Substitutions in a minibinder against Migration and invasion enhancer 1

The target was Migration and invasion enhancer 1 from Tephritidae.

Target sequence: MENLNKISTAMGKSIQVDVEHCGLCAAHARQCRSLQKYIMNEQPDTDLVCRAGRRGSFEVVINGMLVHSKLQTQAFPSQDDILQRVKNVQAGLPPNYIKAENICTLM

Starting binder sequence: NEEEDFESEEDLIEAMENARNLMAEKESNPDGLKSKEDRKLYREYQEHFARAKRLYEEYKAAHQ

Backbone model:
């Protein structure tokens, strides 16, 4: 049972999100936990892992592709933006893909 | 101002784990403690761990 559950989880979760966050600040760790809960509730097939790292970081990587950098932007990501990027990757699209019908909404 | 940043027992446990992991990364890397900046950062991780551990013990004692 336990092995089948682990195997099923690994095979059923094709999307891995890795978040590096500042290891000297509890607020960054809380932000990562909040994002993790949101993403995994909305996309149960996605695994999101929080890892402490560089000072001031909040770096979101989806299947090895960097999609947000707090070190560069000096801002936390929108949770909805990250969710959309996860959905894109699940659909076999690049994380930054924007459907043609949505372009005017973003403008 | 990390001392005022802790809001829960989960924050304290996680801070101790994060600090320990960061110290371990520098200890295991052949170049991890070579520079002055790396050694200063390592001391900051030690201090963060010690602060979180003390607050955790106080929290547990108060909620006994």
């Amino acid at each position: 049972m336990e092995n089948l559950n682990k195997i099923s989880t690994a095979m059923g979760k094709s999307i891995q999100v890795d978040v590096e966050h500042c290891g000297l600040c509890a607020a960054h760790a809380r932000q990562c936990r909040s994002l993790q809960k949101y993403i995994m509730n909305e996309q149960p097939d996605t695994d999101l892992v929080c890892r402490a790292g560089r000072r001031g970081s909040f770096e979101v990587v989806i299947n090895g592709m960097l999609v947000h950098s707090k070190l560069q932007t000096q801002a936390f990501p929108s949770q909805d933006d990250i969710l959309q990027r996860v959905k894109n990757v699940q659909a076999g699209l690049p994380p930054n893909y924007i459907k043609a019908e949505n372009i005017c909404t973003l403008m | 101002n990390e001392e005022e940043d802790f809001e829960s027992e989960e924050d304290l446990i996680e801070a101790m784990e994060n600090a320990r992991n960061l110290m371990a990364e520098k200890e295991s890397n052949p170049d991890g403690l070579k520079s002055k900046e790396d050694r200063k950062l390592y001391r900051e991780y030690q201090e963060h761990f010690a602060r979180a551990k003390r607050l955790y013990e106080e929290y547990k004692a108060a909620h006994q």

All structures and binding outcomes described here were computed, not measured.

Design 1. Once E2M and H48N were in the starting sequence, predicted affinity was much lower. The binder's H48, in its second helix, had rested against target L24, while E2, in its opening loop, had no steady contact. The variant could not be placed reliably on the target. Asparagine offers a leucine less surface than a histidine ring does, which may have mattered, although the two substitutions were not tested separately.

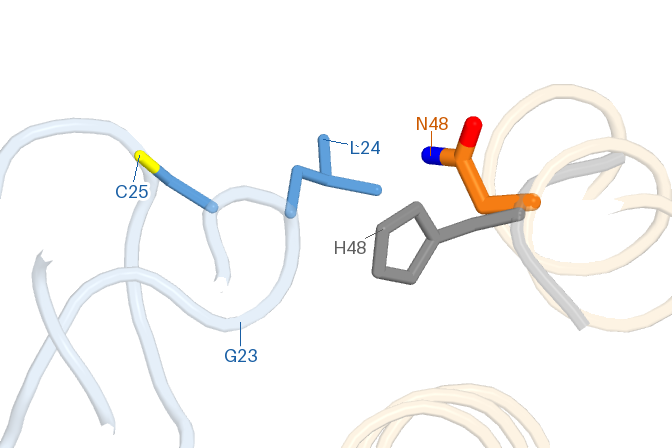
H48N overlaid on the earlier pose near target G23, L24 and C25, with the old side chain gray, the new one orange and the target's residues blue. Only one of the repeated predictions is pictured each time, with dashes for its possible hydrogen bonds; a bond that most other predictions lack is treated as absent in the text.

Design 2. The variant with N21Y, K36E, E37A and Q46K behaved in the predictions about as well as the starting design, which remained the best design so far. The new tyrosine in the binder's first helix reached target R51, a contact the asparagine had not made. The other three positions, all in the second helix, had no lasting contact before or after. An added contact did not, in this combination, amount to a better design.

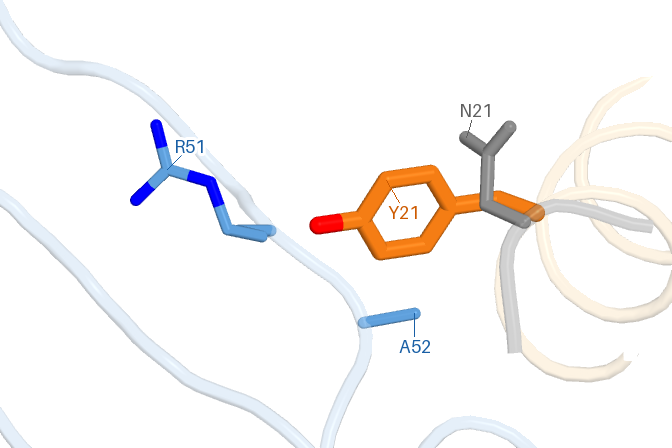
N21Y beside target R51 and A52.

Design 3. Together, E7K, E17R, K26A and E47R seemed to diminish modelled affinity. The binder's E7, in the opening loop, had formed a salt bridge with target R30. Lysine still lay against that arginine, but replaced an attractive charge pair with two positive charges. This was the likeliest cause of the decline, since the other three binder positions did not engage the target in either form.

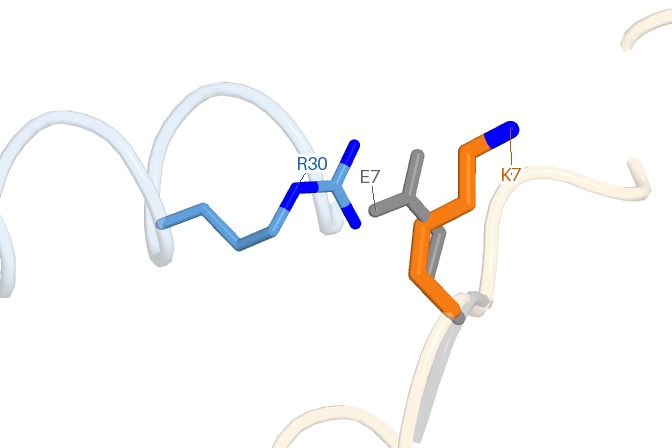
E7K beside target R30.

Design 4. The N18K and L41M substitutions sharply reduced predicted affinity for the target. In the binder, N18 of the first helix had sat against target A52, and L41 of the second had only grazed target L24 and R55. No dependable bound structure emerged. A long, positive lysine may have been hard to accommodate so close to an arginine-rich surface, but the methionine could also have contributed.

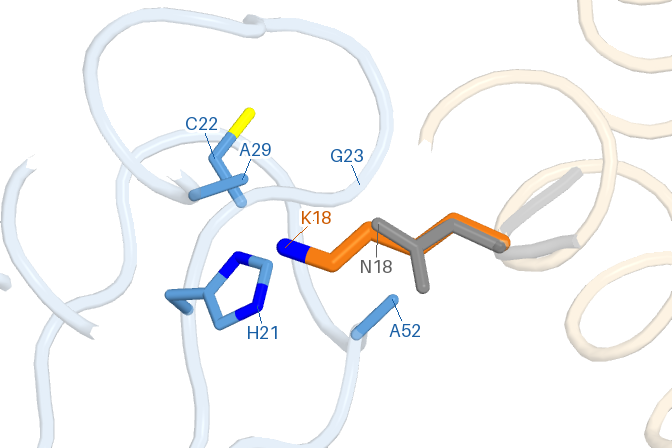
N18K overlaid on the earlier pose near target H21, C22, G23, A29 and A52.

Design 5. With E7L and L22A in place, computed affinity fell steeply. Leucine at binder position 7 could not form the salt bridge to target R30, and alanine at position 22 removed most of a first-helix side chain that had covered target G23 and A52. The model found no convincing placement for the variant. Either loss, or both, could have been responsible.

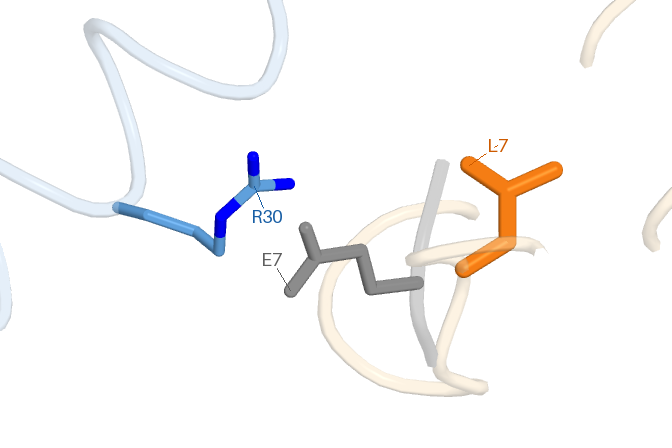
E7L overlaid on the earlier pose beside target R30.

Design 6. The variant carrying F6S, E7S, E14M and L22I was predicted to be a severely compromised binder. All four binder residues had touched the target: F6 at A26, E7 at R30, E14 at A29 and R33, and L22 at G23 and A52. The substitutions removed an aromatic ring and the acidic partners in two salt bridges, and changed the branching of a hydrophobic side chain. With so much altered and the resulting pose uncertain, no single substitution could be blamed.

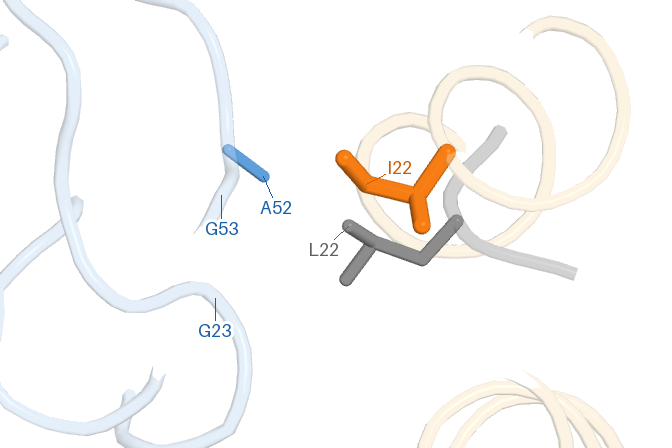
L22I near target G23, A52 and G53.

Design 7. F6M and N18V appeared to diminish predicted affinity greatly. The binder's F6 had lain against target A26, and its N18 against target A52. Both replacements were hydrophobic, yet the variant had no well-defined position on the target. Shape may have counted for more than hydrophobicity, as methionine lacks the flat face of phenylalanine and valine branches close to the backbone.

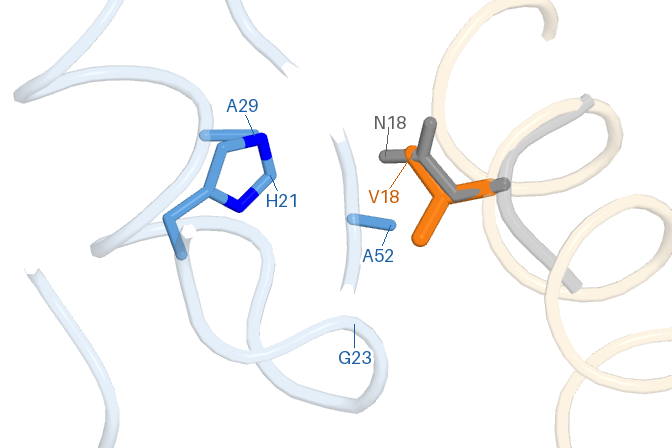
N18V overlaid on the earlier pose near target H21, G23, A29 and A52.

Design 8. The Q46K and K60R substitutions were roughly neutral with respect to predicted affinity. Both positions lay in the binder's second helix, and neither held a contact with the target before or after, which fitted the lack of effect. The starting sequence remained the best design so far.

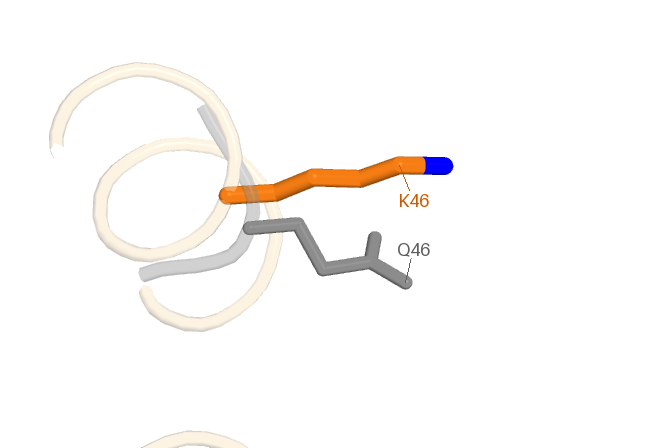
Q46K, with no target residue close enough to be drawn.

Design 9. Once E2R and H48R were introduced, modelled affinity was far lower, and the complex could not be predicted with confidence. As in design 1, the binder lost the histidine ring that had met target L24. These substitutions also added positive charge to a binder facing several target arginines. Two failures suggested that H48 mattered, with the caveat that binder E2 had changed both times.

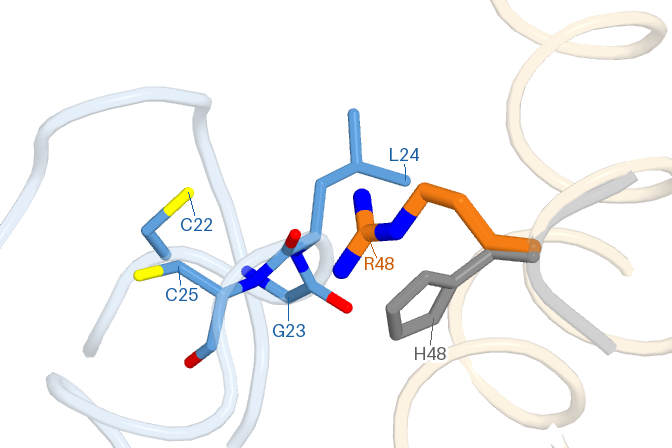
H48R overlaid on the earlier pose near target C22, G23, L24 and C25.

Design 10. Variant E2L with F6Y behaved as a weaker binder in the predictions. Tyrosine at binder position 6 kept the contact that phenylalanine had made with target A26, and position 2 still had no steady partner. The contacts did not explain the decline.

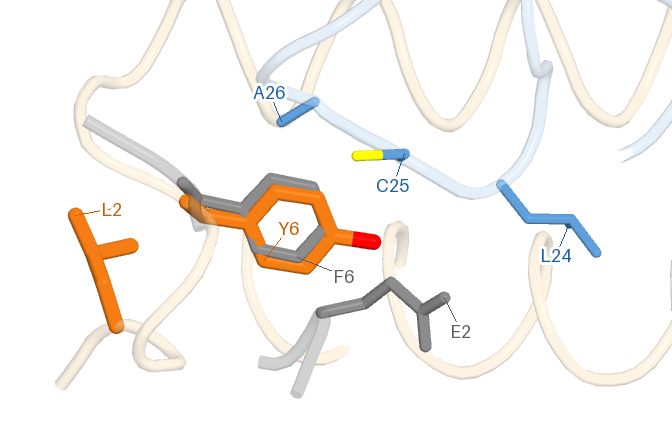
F6Y and E2L, shown with target L24, C25 and A26.

Design 11. E10W and L22Y, both in the binder's first helix, seemed to enhance predicted affinity. E10 had formed a salt bridge with target R33, which the tryptophan only brushed. At binder position 22, contact shifted from target G23 and A52 to target G53. The binder's unchanged Y45, which had leaned on target L24, now also met target G23 and A52 and formed a hydrogen bond to the G23 backbone. Glycines leave their backbone exposed, so aromatic rings can approach closely, and a better seating of the two tyrosines may have outweighed the lost salt bridge. Neither substitution was tested alone, and both were carried forward in the new best design so far.

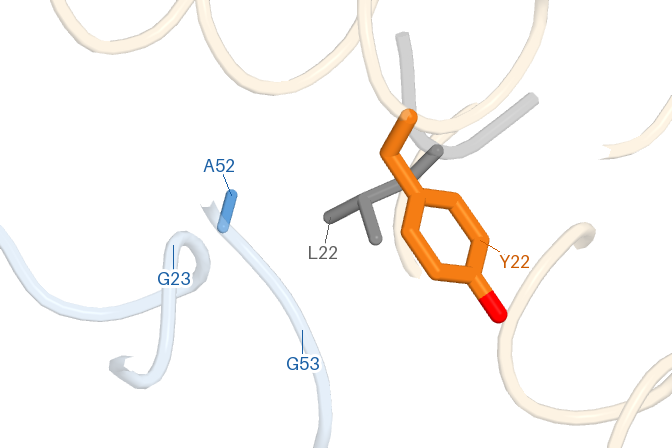
L22Y near target G23, A52 and G53.

Design 12. The E4W, E7Y, W10D and L41S substitutions greatly reduced computed affinity relative to design 11. Binder position 7 gave up its salt bridge to target R30 for a glancing contact with target A26. Binder positions 10 and 41 lost their light contacts, the former with target R33 and the latter with target L24, G53, R54 and R55, while position 4 remained unengaged. The binder's D5 also lost its hydrogen bonds to the backbone of target A26 and A27, along with the one from its own backbone to target R30. The opening loop appeared to have lost its grip, possibly because E7 no longer anchored it.

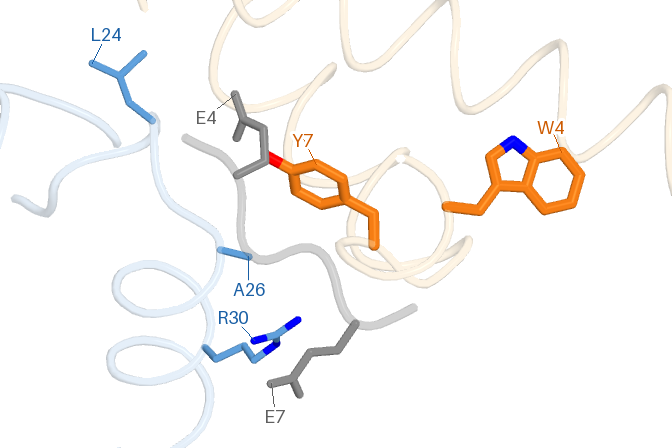
E7Y and E4W, shown with target L24, A26 and R30.

Design 13. With E3Y and Y45W added to design 11, expected affinity dropped sharply. The binder's E3 had no steady contact, but its Y45 had nestled among target G23, L24, A52 and G53, forming hydrogen bonds to the backbones of both glycines. The variant yielded no trustworthy complex. Tryptophan is bulkier and lacks the tyrosine hydroxyl, so it probably could not reproduce that fit.

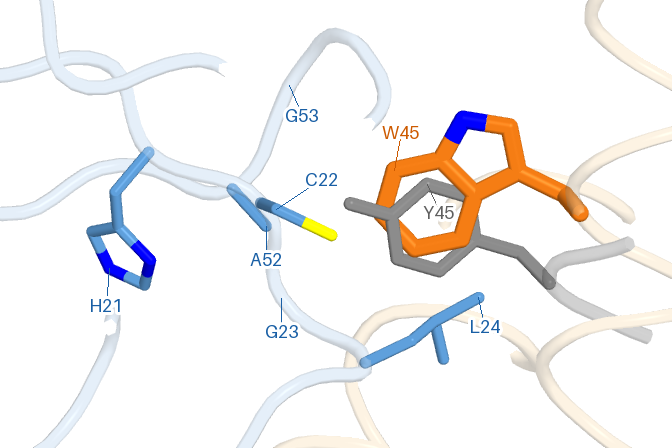
Y45W near target H21, C22, G23, L24, A52 and G53.

Design 14. The variant combining E17R, N18G, A24S and K34A was predicted to be an improved binder compared with design 11. In the binder's first helix, R17 made a faint new contact with target C50, and G18 retained only a trace of the contact with target A52. Binder positions 24, in that helix, and 34, in a loop, stayed clear of the target. Elsewhere, the binder's W10 settled against target A29 and R30, while its D11 lost a salt bridge to target R33 and its E14 drew back from target A29 and R33. Removing the side chain at position 18 may have let the helix reseat, which would also fit the poor results with lysine and valine there, but no variant isolated that effect. All four substitutions were kept, making this the best design so far.

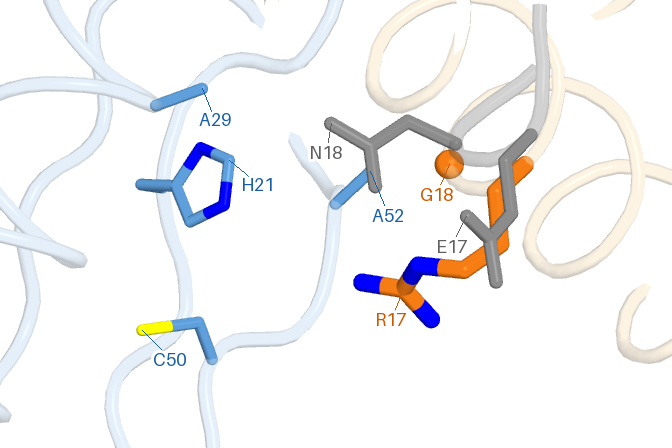
N18G and E17R near target H21, A29, C50 and A52.

Design 15. E7I and Y45E seemed to cut modelled affinity drastically from that of design 14, and left the binding position unresolved. Isoleucine removed the binder's acidic partner for target R30. Glutamate replaced the ring that had fitted among target G23, L24, A52 and G53 with a charge likely to be poorly suited to those uncharged residues. Both ends of the interface were disturbed at once, so their shares could not be separated.

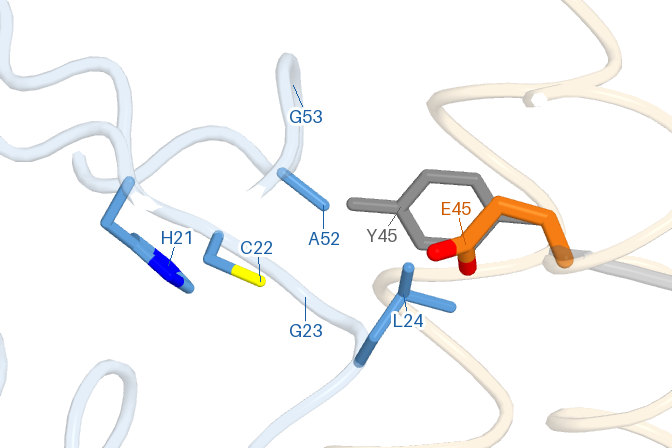
Y45E overlaid on the earlier pose near target H21, C22, G23, L24, A52 and G53.

Design 16. The E44Y and H48Y substitutions strongly reduced predicted affinity for the target. In the second helix of design 14, both original residues had flanked target L24, with E44 also forming a salt bridge to target R55 and H48 a hydrogen bond to the backbone of target G23. No reliable arrangement was found for the variant. Tyrosine could not supply the negative charge at position 44, and may have been too long to preserve the hydrogen bond at position 48.

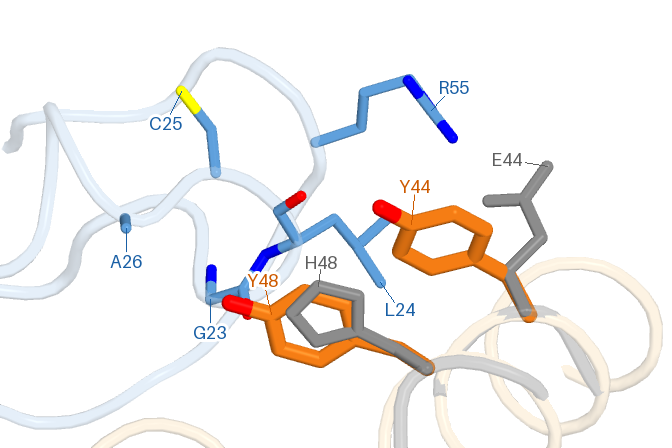
H48Y and E44Y overlaid on the earlier pose near target G23, L24, C25, A26 and R55.

Design 17. Once E2D, F6Y, E14P and Y45I were in the sequence, predicted affinity was far below that of design 14, and the pose was again uncertain. Isoleucine lacked the ring and hydroxyl with which binder Y45 had engaged the target's glycines. Binder E14 had only skimmed target A29, but proline there risked distorting the first helix. F6Y, next to target A26, had already appeared in a weaker variant, and binder position 2 had no steady contact to lose. Several causes were therefore plausible.

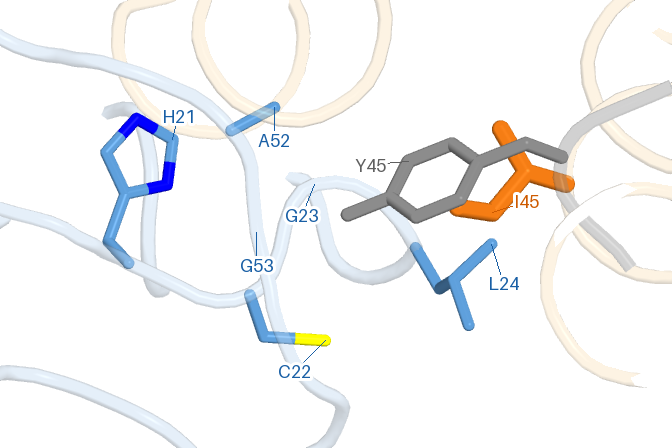
Y45I overlaid on the earlier pose near target H21, C22, G23, L24, A52 and G53.

Design 14 was the best overall, with a confidently modelled interface and a predicted affinity far above that of the starting design. It carried E10W, E17R, N18G, L22Y, A24S and K34A.

Final binder sequence: NEEEDFESEWDLIEAMRGARNYMSEKESNPDGLASKEDRKLYREYQEHFARAKRLYEEYKAAHQ

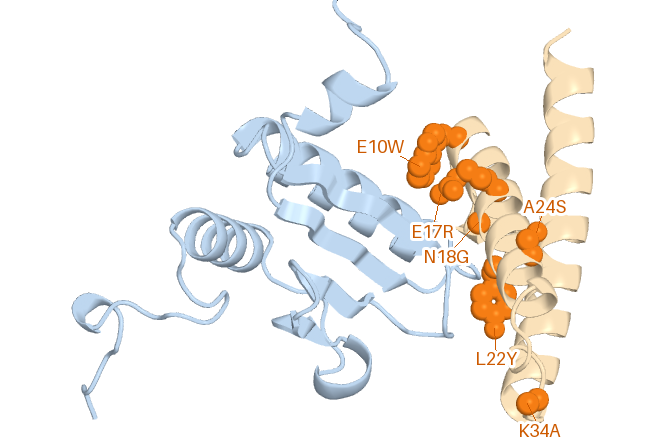
The whole final complex, with the target pale blue, the binder pale orange and the side chains that differ from the start as orange spheres.

The predictions favored a binder that held two neighboring parts of this target. At the target helix bearing A26, A29, R30 and R33, they favored acidic binder residues at positions 7 and 11 to pair with target R30, aspartate at 5 for hydrogen bonding to the target backbone, phenylalanine at 6 against target A26, and tryptophan at 10 across target A29, R30 and R33. Salt bridges to target R33 appeared dispensable.

At the target loops bearing G23, L24, G53 and R55, the predictions favored tyrosines at binder positions 22 and 45, the latter hydrogen bonding to both glycine backbones. Histidine at 48 and glutamate at 44 enclosed target L24 while engaging the target's G23 backbone and R55, respectively. Glycine at binder position 18 accompanied the best result.

The predictions argued against removing the negative charge at binder position 7, replacing F6, E44, Y45 or H48, or putting lysine or valine at 18 or alanine or isoleucine at 22. Because every design combined substitutions, these preferences remained inferences, best supported where several different replacements at one position fared poorly.